Student: The target is a glutaredoxin-like protein from Pezizales: MHQTLVLFLRRLPIHITLYSRATCSLCDTARTELSQAWEKRPFEYAEVDVMKDDKWRVYEFDVPVIHVSRTIGEKGIEEGEKTRKLMHKFKAAEVVGVMEKVLSEGGVERKEGGVEDGRSY

The starting antibody Fv is: VH: QVKLVESGGGVVQPGRSLRLSCEASGFTVSEVIMHWVRQAPGKGLEWVAVIRPDGGETYYADSVKGRFTISRDNSKNTVFMQMDSLRAEDTAVYYCHRLLLFPPLVSDYWGQGTLVTVSS VL: DIQMTQSPSTLSASVGDRVTITCRASQFIGNYLAWYQQKPGKAPKLLIYKASNLHSGVPSRFSGSGSETHFTLTISSLQPDDVATYYCQELDVYPFTFGQGTKVEIK

Modelled complex:
Amino acid sequence: MHQTLVLFLRRLPIHITLYSRATCSLCDTARTELSQAWEKRPFEYAEVDVMKDDKWRVYEFDVPVIHVSRTIGEKGIEEGEKTRKLMHKFKAAEVVGVMEKVLSEGGVERKEGGVEDGRSY
Amino acid sequence: QVKLVESGGGVVQPGRSLRLSCEASGFTVSEVIMHWVRQAPGKGLEWVAVIRPDGGETYYADSVKGRFTISRDNSKNTVFMQMDSLRAEDTAVYYCHRLLLFPPLVSDYWGQGTLVTVSS
Amino acid sequence: DIQMTQSPSTLSASVGDRVTITCRASQFIGNYLAWYQQKPGKAPKLLIYKASNLHSGVPSRFSGSGSETHFTLTISSLQPDDVATYYCQELDVYPFTFGQGTKVEIK
């Protein structure tokens, strides 16, 4: 009973947004590196096409860009100074390192052991 | 083109050992999670084991824990399953399975399977 | 370990019928559930992931629903090509347990 309630509300502690555009070979490489990072340490994920969102058009010539942030509560994403960025080219190990930095800056990290904490299949 | 090919199945007596291989192409096995799944003749699917990237953390179904060992050889892009102390109930087709449910790169790849028969 | 209970064990229906297969988890698994189709002599293939997402190349007559502990796979209009055995699998915690399977046949 209590375990069911906990699992019902669980979000992964990190959210990563990929800012990309169509016809972008470096963006395809980034997705591959992100998939490898995800299998090591799972995270919440979204993509934004910078050509379809005026707010993010600033990244038009910088894609791929990722923002690495902590999740807050059920739906929130921590913004501002605590968000970390990687741009252009990055490796899975670098992504994992940034995730760990974000977690350590945000407070207590919980180590539950094994896959039960995340959804890396 | 992604491809998985299992080999090493055969007929063995109870208590003996076999080593299964899963050779992958189209991706690097050391960077991903790989599973073994088995199916006894006329029966359902049973998850058996997983190996994770990096340190190679491994997990097993209770039915095989202590007897089976999943491993990999990165130079051959191959995942192995060493099966010791085999029992009649281990008789099954063994599949290696690549499953990735990361939204931009959803992947589901299975080998053709290799038959292991444990019989007196 | 999580037990996955699938029902029915065998289902017989006519072409064009709506078919529903259910899967129940012994504990909360959120939406971490997949559905597979397996034809005789072949490896399984993924139909649905995360309870409701249709895998690429799977016909739109297949759909998945449910969350927490109760899940369904629906075929809106059964076709001859859908004769197969269907499995659910929880993907929440190791061991990733399969249901016992549902064999779908055409009358």

Tutor: All structures and binding effects here are computed rather than measured.

Student: Numbering each chain sequentially, what happens with VH E to K at position 31 and V to P at position 106?

Tutor: E31 rests against target Q36, while V106 has no lasting contact. The pair is predicted to be tolerated, with little change, so the starting design remains our reference. K31 only grazes target Q36 and E39, and VH P103 gains contact with target W38, perhaps compensating.

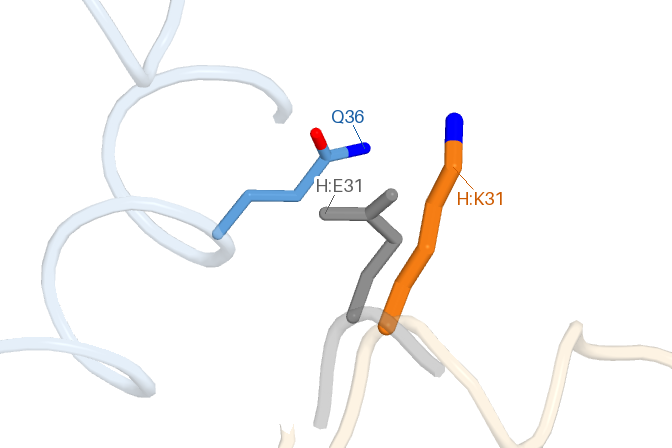
VH E to K at position 31 near target Q36, with the old side chain gray, the new orange and the target blue. The close-ups each come from a single predicted structure, whose polar contacts are dashed; only those that persist from model to model count as bonds in the text.

Student: What about VH I to L at position 33, R to A at 98 and L to I at 99, with VL F to Y at 28?

Tutor: Target E39 takes a backbone hydrogen bond from I33 and a salt bridge from R98. L99 brushes it, and F28 touches target L7. Predicted affinity falls steeply, and no reliable pose emerges. Removing E39's charge partner is a plausible cause, though it isn't isolated.

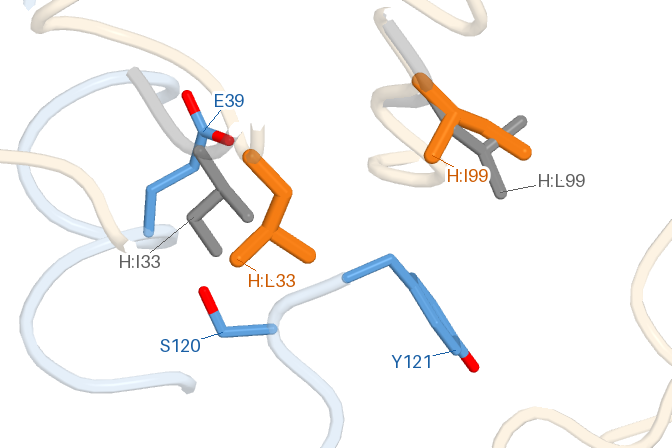
VH I to L at position 33 and L to I at 99, overlaid on the reference pose by target E39, S120 and Y121.

Student: And VH Y to L at position 59 with L to G at 101?

Tutor: Y59 skims target V115, and L101 skims W38 and Y121. The modelled interface deteriorates badly, leaving the binder's placement uncertain. Such light contacts don't explain this, though glycine may loosen CDR-H3.

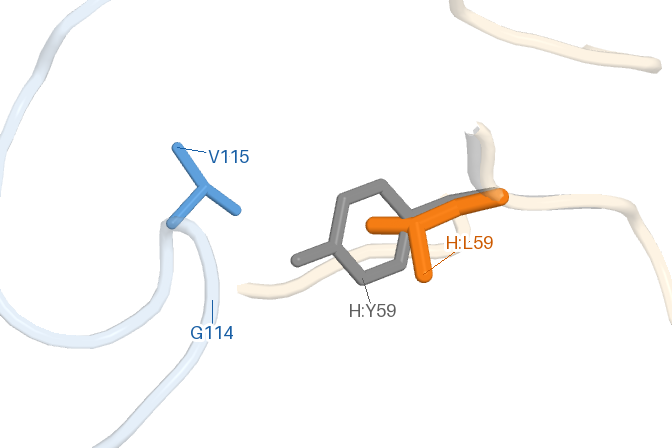
VH Y to L at position 59, overlaid on the reference pose by target G114 and V115.

Student: How about VH E to K at position 31 and L to N at 100, with VL H to E at 55 and F to L at 96?

Tutor: E31 touches target Q36, L100 lies against W38 and E39, F96 meets Y121, and H55 has no stable partner. Predicted affinity rises, making this mutant the reference. In a shifted pose, L96 meets target F8, while N100 hydrogen-bonds to target S35 and E39. An amide can satisfy polar groups that leucine merely covers, which probably contributes.

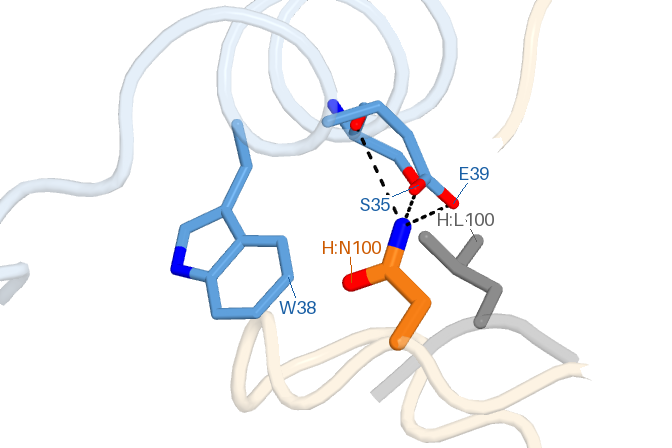
VH L to N at position 100 with target S35, W38 and E39.

Student: What follows from VH I to M at position 33, L to F at 99 and L to G at 101, plus VL Y to L at 32?

Tutor: I33 touches target F8 and E39, L99 grazes W38 and E39, and L101 leans on W38. Y32 hydrogen-bonds to the target backbone at L9 and R11. The modelled interface deteriorates. The pose moves, bringing L32 to target Y121. M33 keeps only its backbone bond to E39 and G101 scarcely reaches W38, so thinner packing may be responsible.

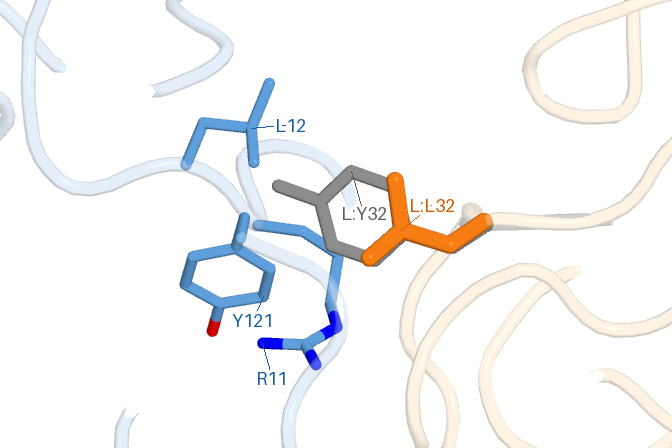
VL Y to L at position 32, superposed in the new pose with target R11, L12 and Y121.

Student: And VH L to N at position 99 with VL V to G at 93?

Tutor: L99 lightly touches target W38 and E39, and V93 sits against L7. This is predicted to be severely damaging. N99 loses contact, G93 just brushes target F8, and VL Y94 loses its backbone bond to target V6. Glycine may slacken CDR-L3, or asparagine may disturb the binder's own packing.

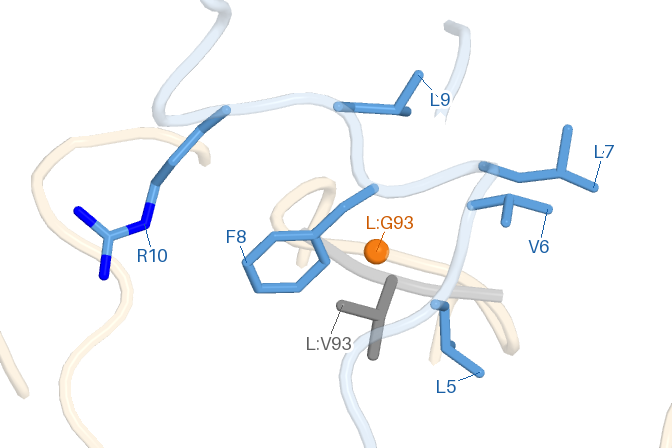
VL V to G at position 93 beside target L5 through R10.

Student: What of VH P to S at position 53 and R to W at 98, with VL L to I at 91 and D to R at 92?

Tutor: P53 touches target E39 and K40, and R98 pairs with E39. L91 and D92 bond to the target backbone at L9, and D92 also pairs with R10. Predicted affinity falls. S53 and W98 hydrogen-bond to E39, while a pose shift takes I91 and R92 to the target's C-terminal tail. Both salt bridges disappear, a likely cost.

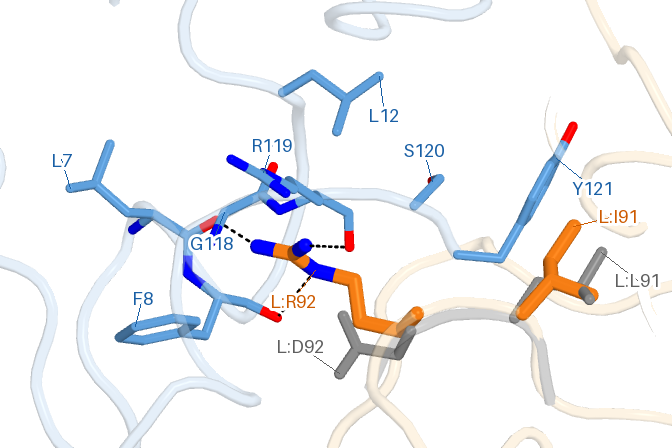
VL D to R at position 92 and L to I at 91, superposed in the new pose with target L7, F8 and G118 through Y121.

Student: And VH L to V at position 101 with VL L to A at 91?

Tutor: L101 contacts target W38, and L91 contacts F8 and L9. The pair is predicted to be damaging. Both smaller residues still pack, but VL positions 91 and 32 lose hydrogen bonds to target L9, and VH F102 and P103 lose some contacts. The loops may be seated less snugly.

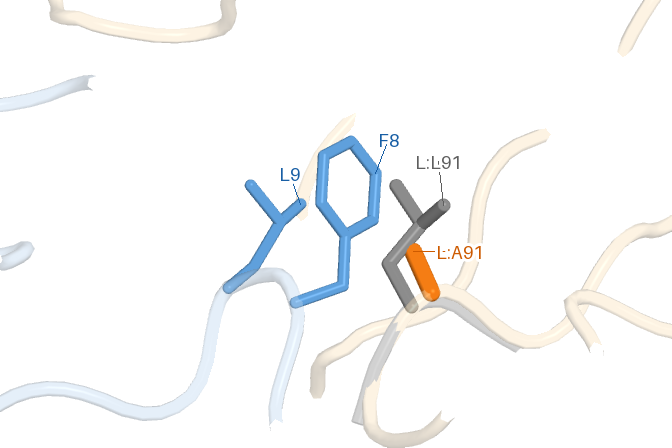
VL L to A at position 91 with target F8 and L9.

Student: How do VH V to A at position 32 and L to N at 105 fare with VL L to I at 91 and V to L at 93?

Tutor: On the target, V32 meets E39, L105 meets R31, L91 meets F8 and L9, and V93 meets L7. The modelled interface deteriorates. I91 and L93 now engage the tail, while A32 and N105 hardly reach their partners. Reduced packing on the target helix may matter.

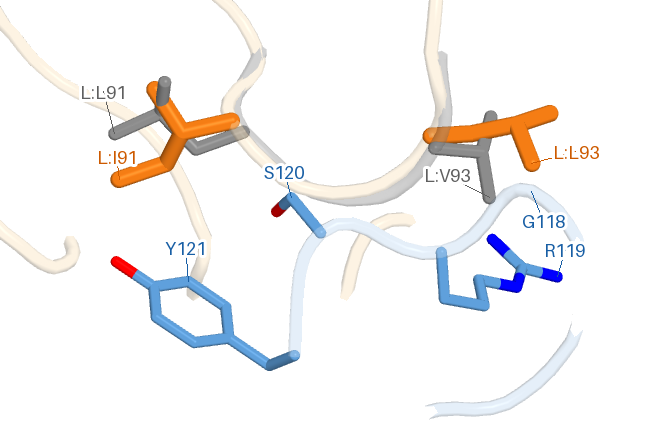
VL V to L at position 93 and L to I at 91, superposed in the new pose with target G118 through Y121.

Student: What about VH M to I at position 34 and S to V at 107?

Tutor: Neither touches the target consistently. Predicted affinity rises, and both substitutions enter the reference. The new residues also lack lasting contacts, although VL Y32 gains a hydrogen bond to target E44. Any explanation is indirect: beta-branched side chains might steady the loop bases.

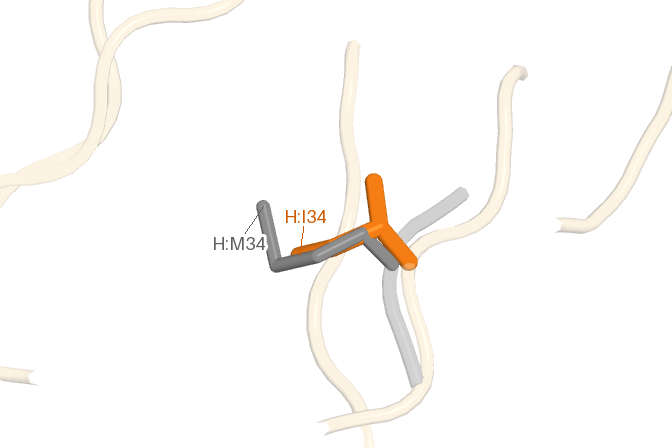
VH M to I at position 34, with no target residue near enough to draw.

Student: And VH V to P at position 106 with VL Y to F at 32?

Tutor: V106 has no regular partner. Y32 lies along target L9 to R11 and hydrogen-bonds to that backbone and E44. The modelled interface improves, so this becomes the reference. The pose shifts: F32 meets target Y121, VH R52 reaches V115, and P106 stays out of contact. Losing the hydroxyl may favor aromatic packing on the tail, and proline may stiffen CDR-H3, but neither is tested alone.

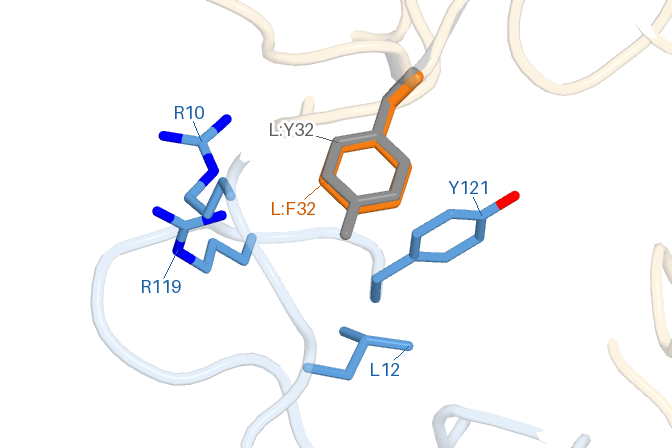
VL Y to F at position 32, superposed in the new pose with target R10, L12, R119 and Y121.

Student: What comes of VH E to K at position 57 and L to H at 101, with VL F to Y at 32 and L to I at 91?

Tutor: E57 grazes target V115, L101 grazes W38 and Y121, F32 rests on Y121, and L91's backbone bonds to S120. Predicted affinity falls sharply. H101 settles against target W38, but Y32 turns to R10, K57 and I91 lose contact, and VH D54 loses its salt bridge to target K40. Releasing both the tail and K40 could explain it.

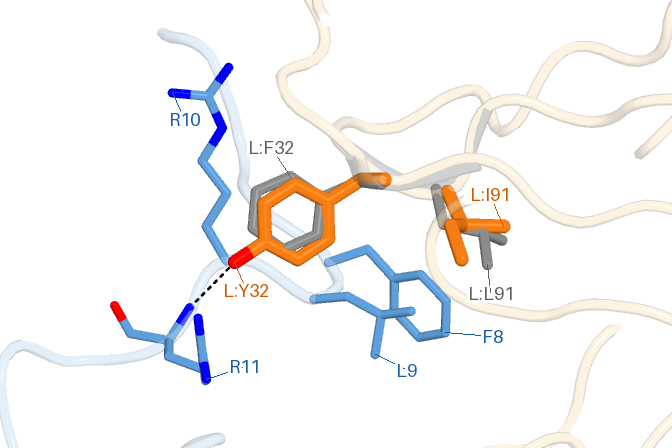
VL F to Y at position 32 and L to I at 91, superposed in the new pose with target F8 through R11.

Student: And VH N to L at position 100 with V to T at 107?

Tutor: N100 hydrogen-bonds to target S35 and E39, whereas V107 has no persistent contact. This mutant is predicted to be highly damaging. L100 covers target W38 and E39 without those bonds. That fits the earlier gain with asparagine, although T107 may share the blame.

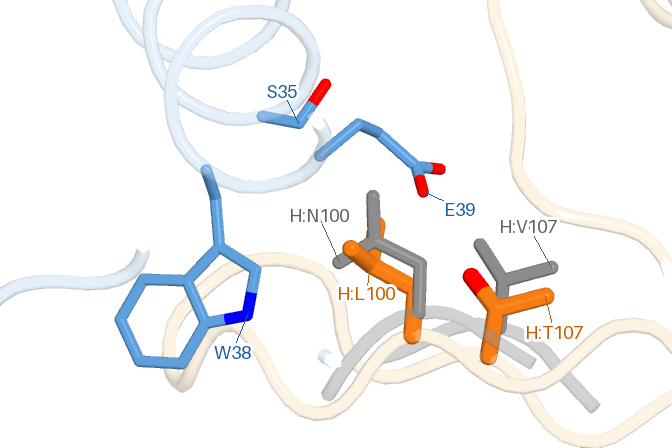
VH N to L at position 100 and V to T at 107, with target S35, W38 and E39.

Student: What about VH P to E at position 104, with VL I to F at 29, L to S at 91 and D to N at 92?

Tutor: P104 rests on target Y45, and I29 has no steady partner. L91 and D92 bond to target S120, and D92 forms salt bridges with R10 and R119. The modelled interface deteriorates greatly. The pose changes, S91 and N92 disengage, and E104 sits near target E47. Charge repulsion and lost salt bridges probably both count.

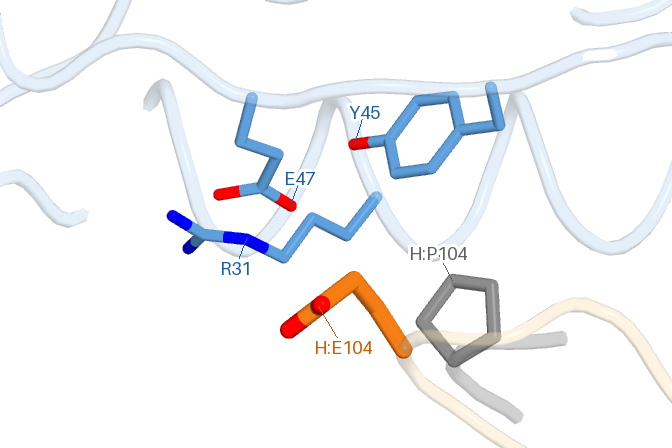
VH P to E at position 104 with target R31, Y45 and E47.

Student: Which design is best overall?

Tutor: The current reference, whose predicted affinity is far above the start's. It carries VH K31, I34, N100, P106 and V107, with VL F32, E55 and L96: VH: QVKLVESGGGVVQPGRSLRLSCEASGFTVSKVIIHWVRQAPGKGLEWVAVIRPDGGETYYADSVKGRFTISRDNSKNTVFMQMDSLRAEDTAVYYCHRLNLFPPLPVDYWGQGTLVTVSS VL: DIQMTQSPSTLSASVGDRVTITCRASQFIGNFLAWYQQKPGKAPKLLIYKASNLESGVPSRFSGSGSETHFTLTISSLQPDDVATYYCQELDVYPLTFGQGTKVEIK

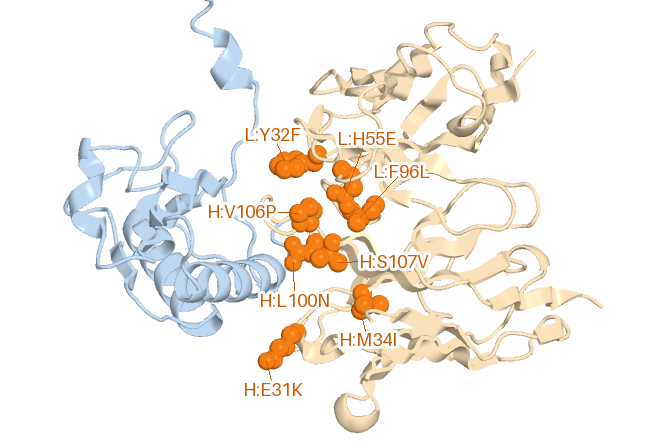
The final complex, with the target pale blue, the binder pale orange and substituted side chains as orange spheres.

Student: What does this target want from a binder?

Tutor: The predictions favor polar partners for its helix: VH R98 and the I33 backbone for target E39, the VH N100 amide for S35 and E39, and acidic VH D54 for K40. Beside these they favor nonpolar packing, with aromatic VH F102 against target L34, W38, F43 and Y45, supported by VH P103, P104 and L105. For the tail, they favor VL F32 on target Y121, the VL L91 backbone at S120, and acidic VL D92 pairing with R119 and R10.

Since substitutions come in groups, the cautions are tentative. The predictions argue against removing those salt bridges, putting glycine at VH 101 or VL 93, replacing the leucines at VH 99, VH 101 or VL 91, and placing an acid beside target E47.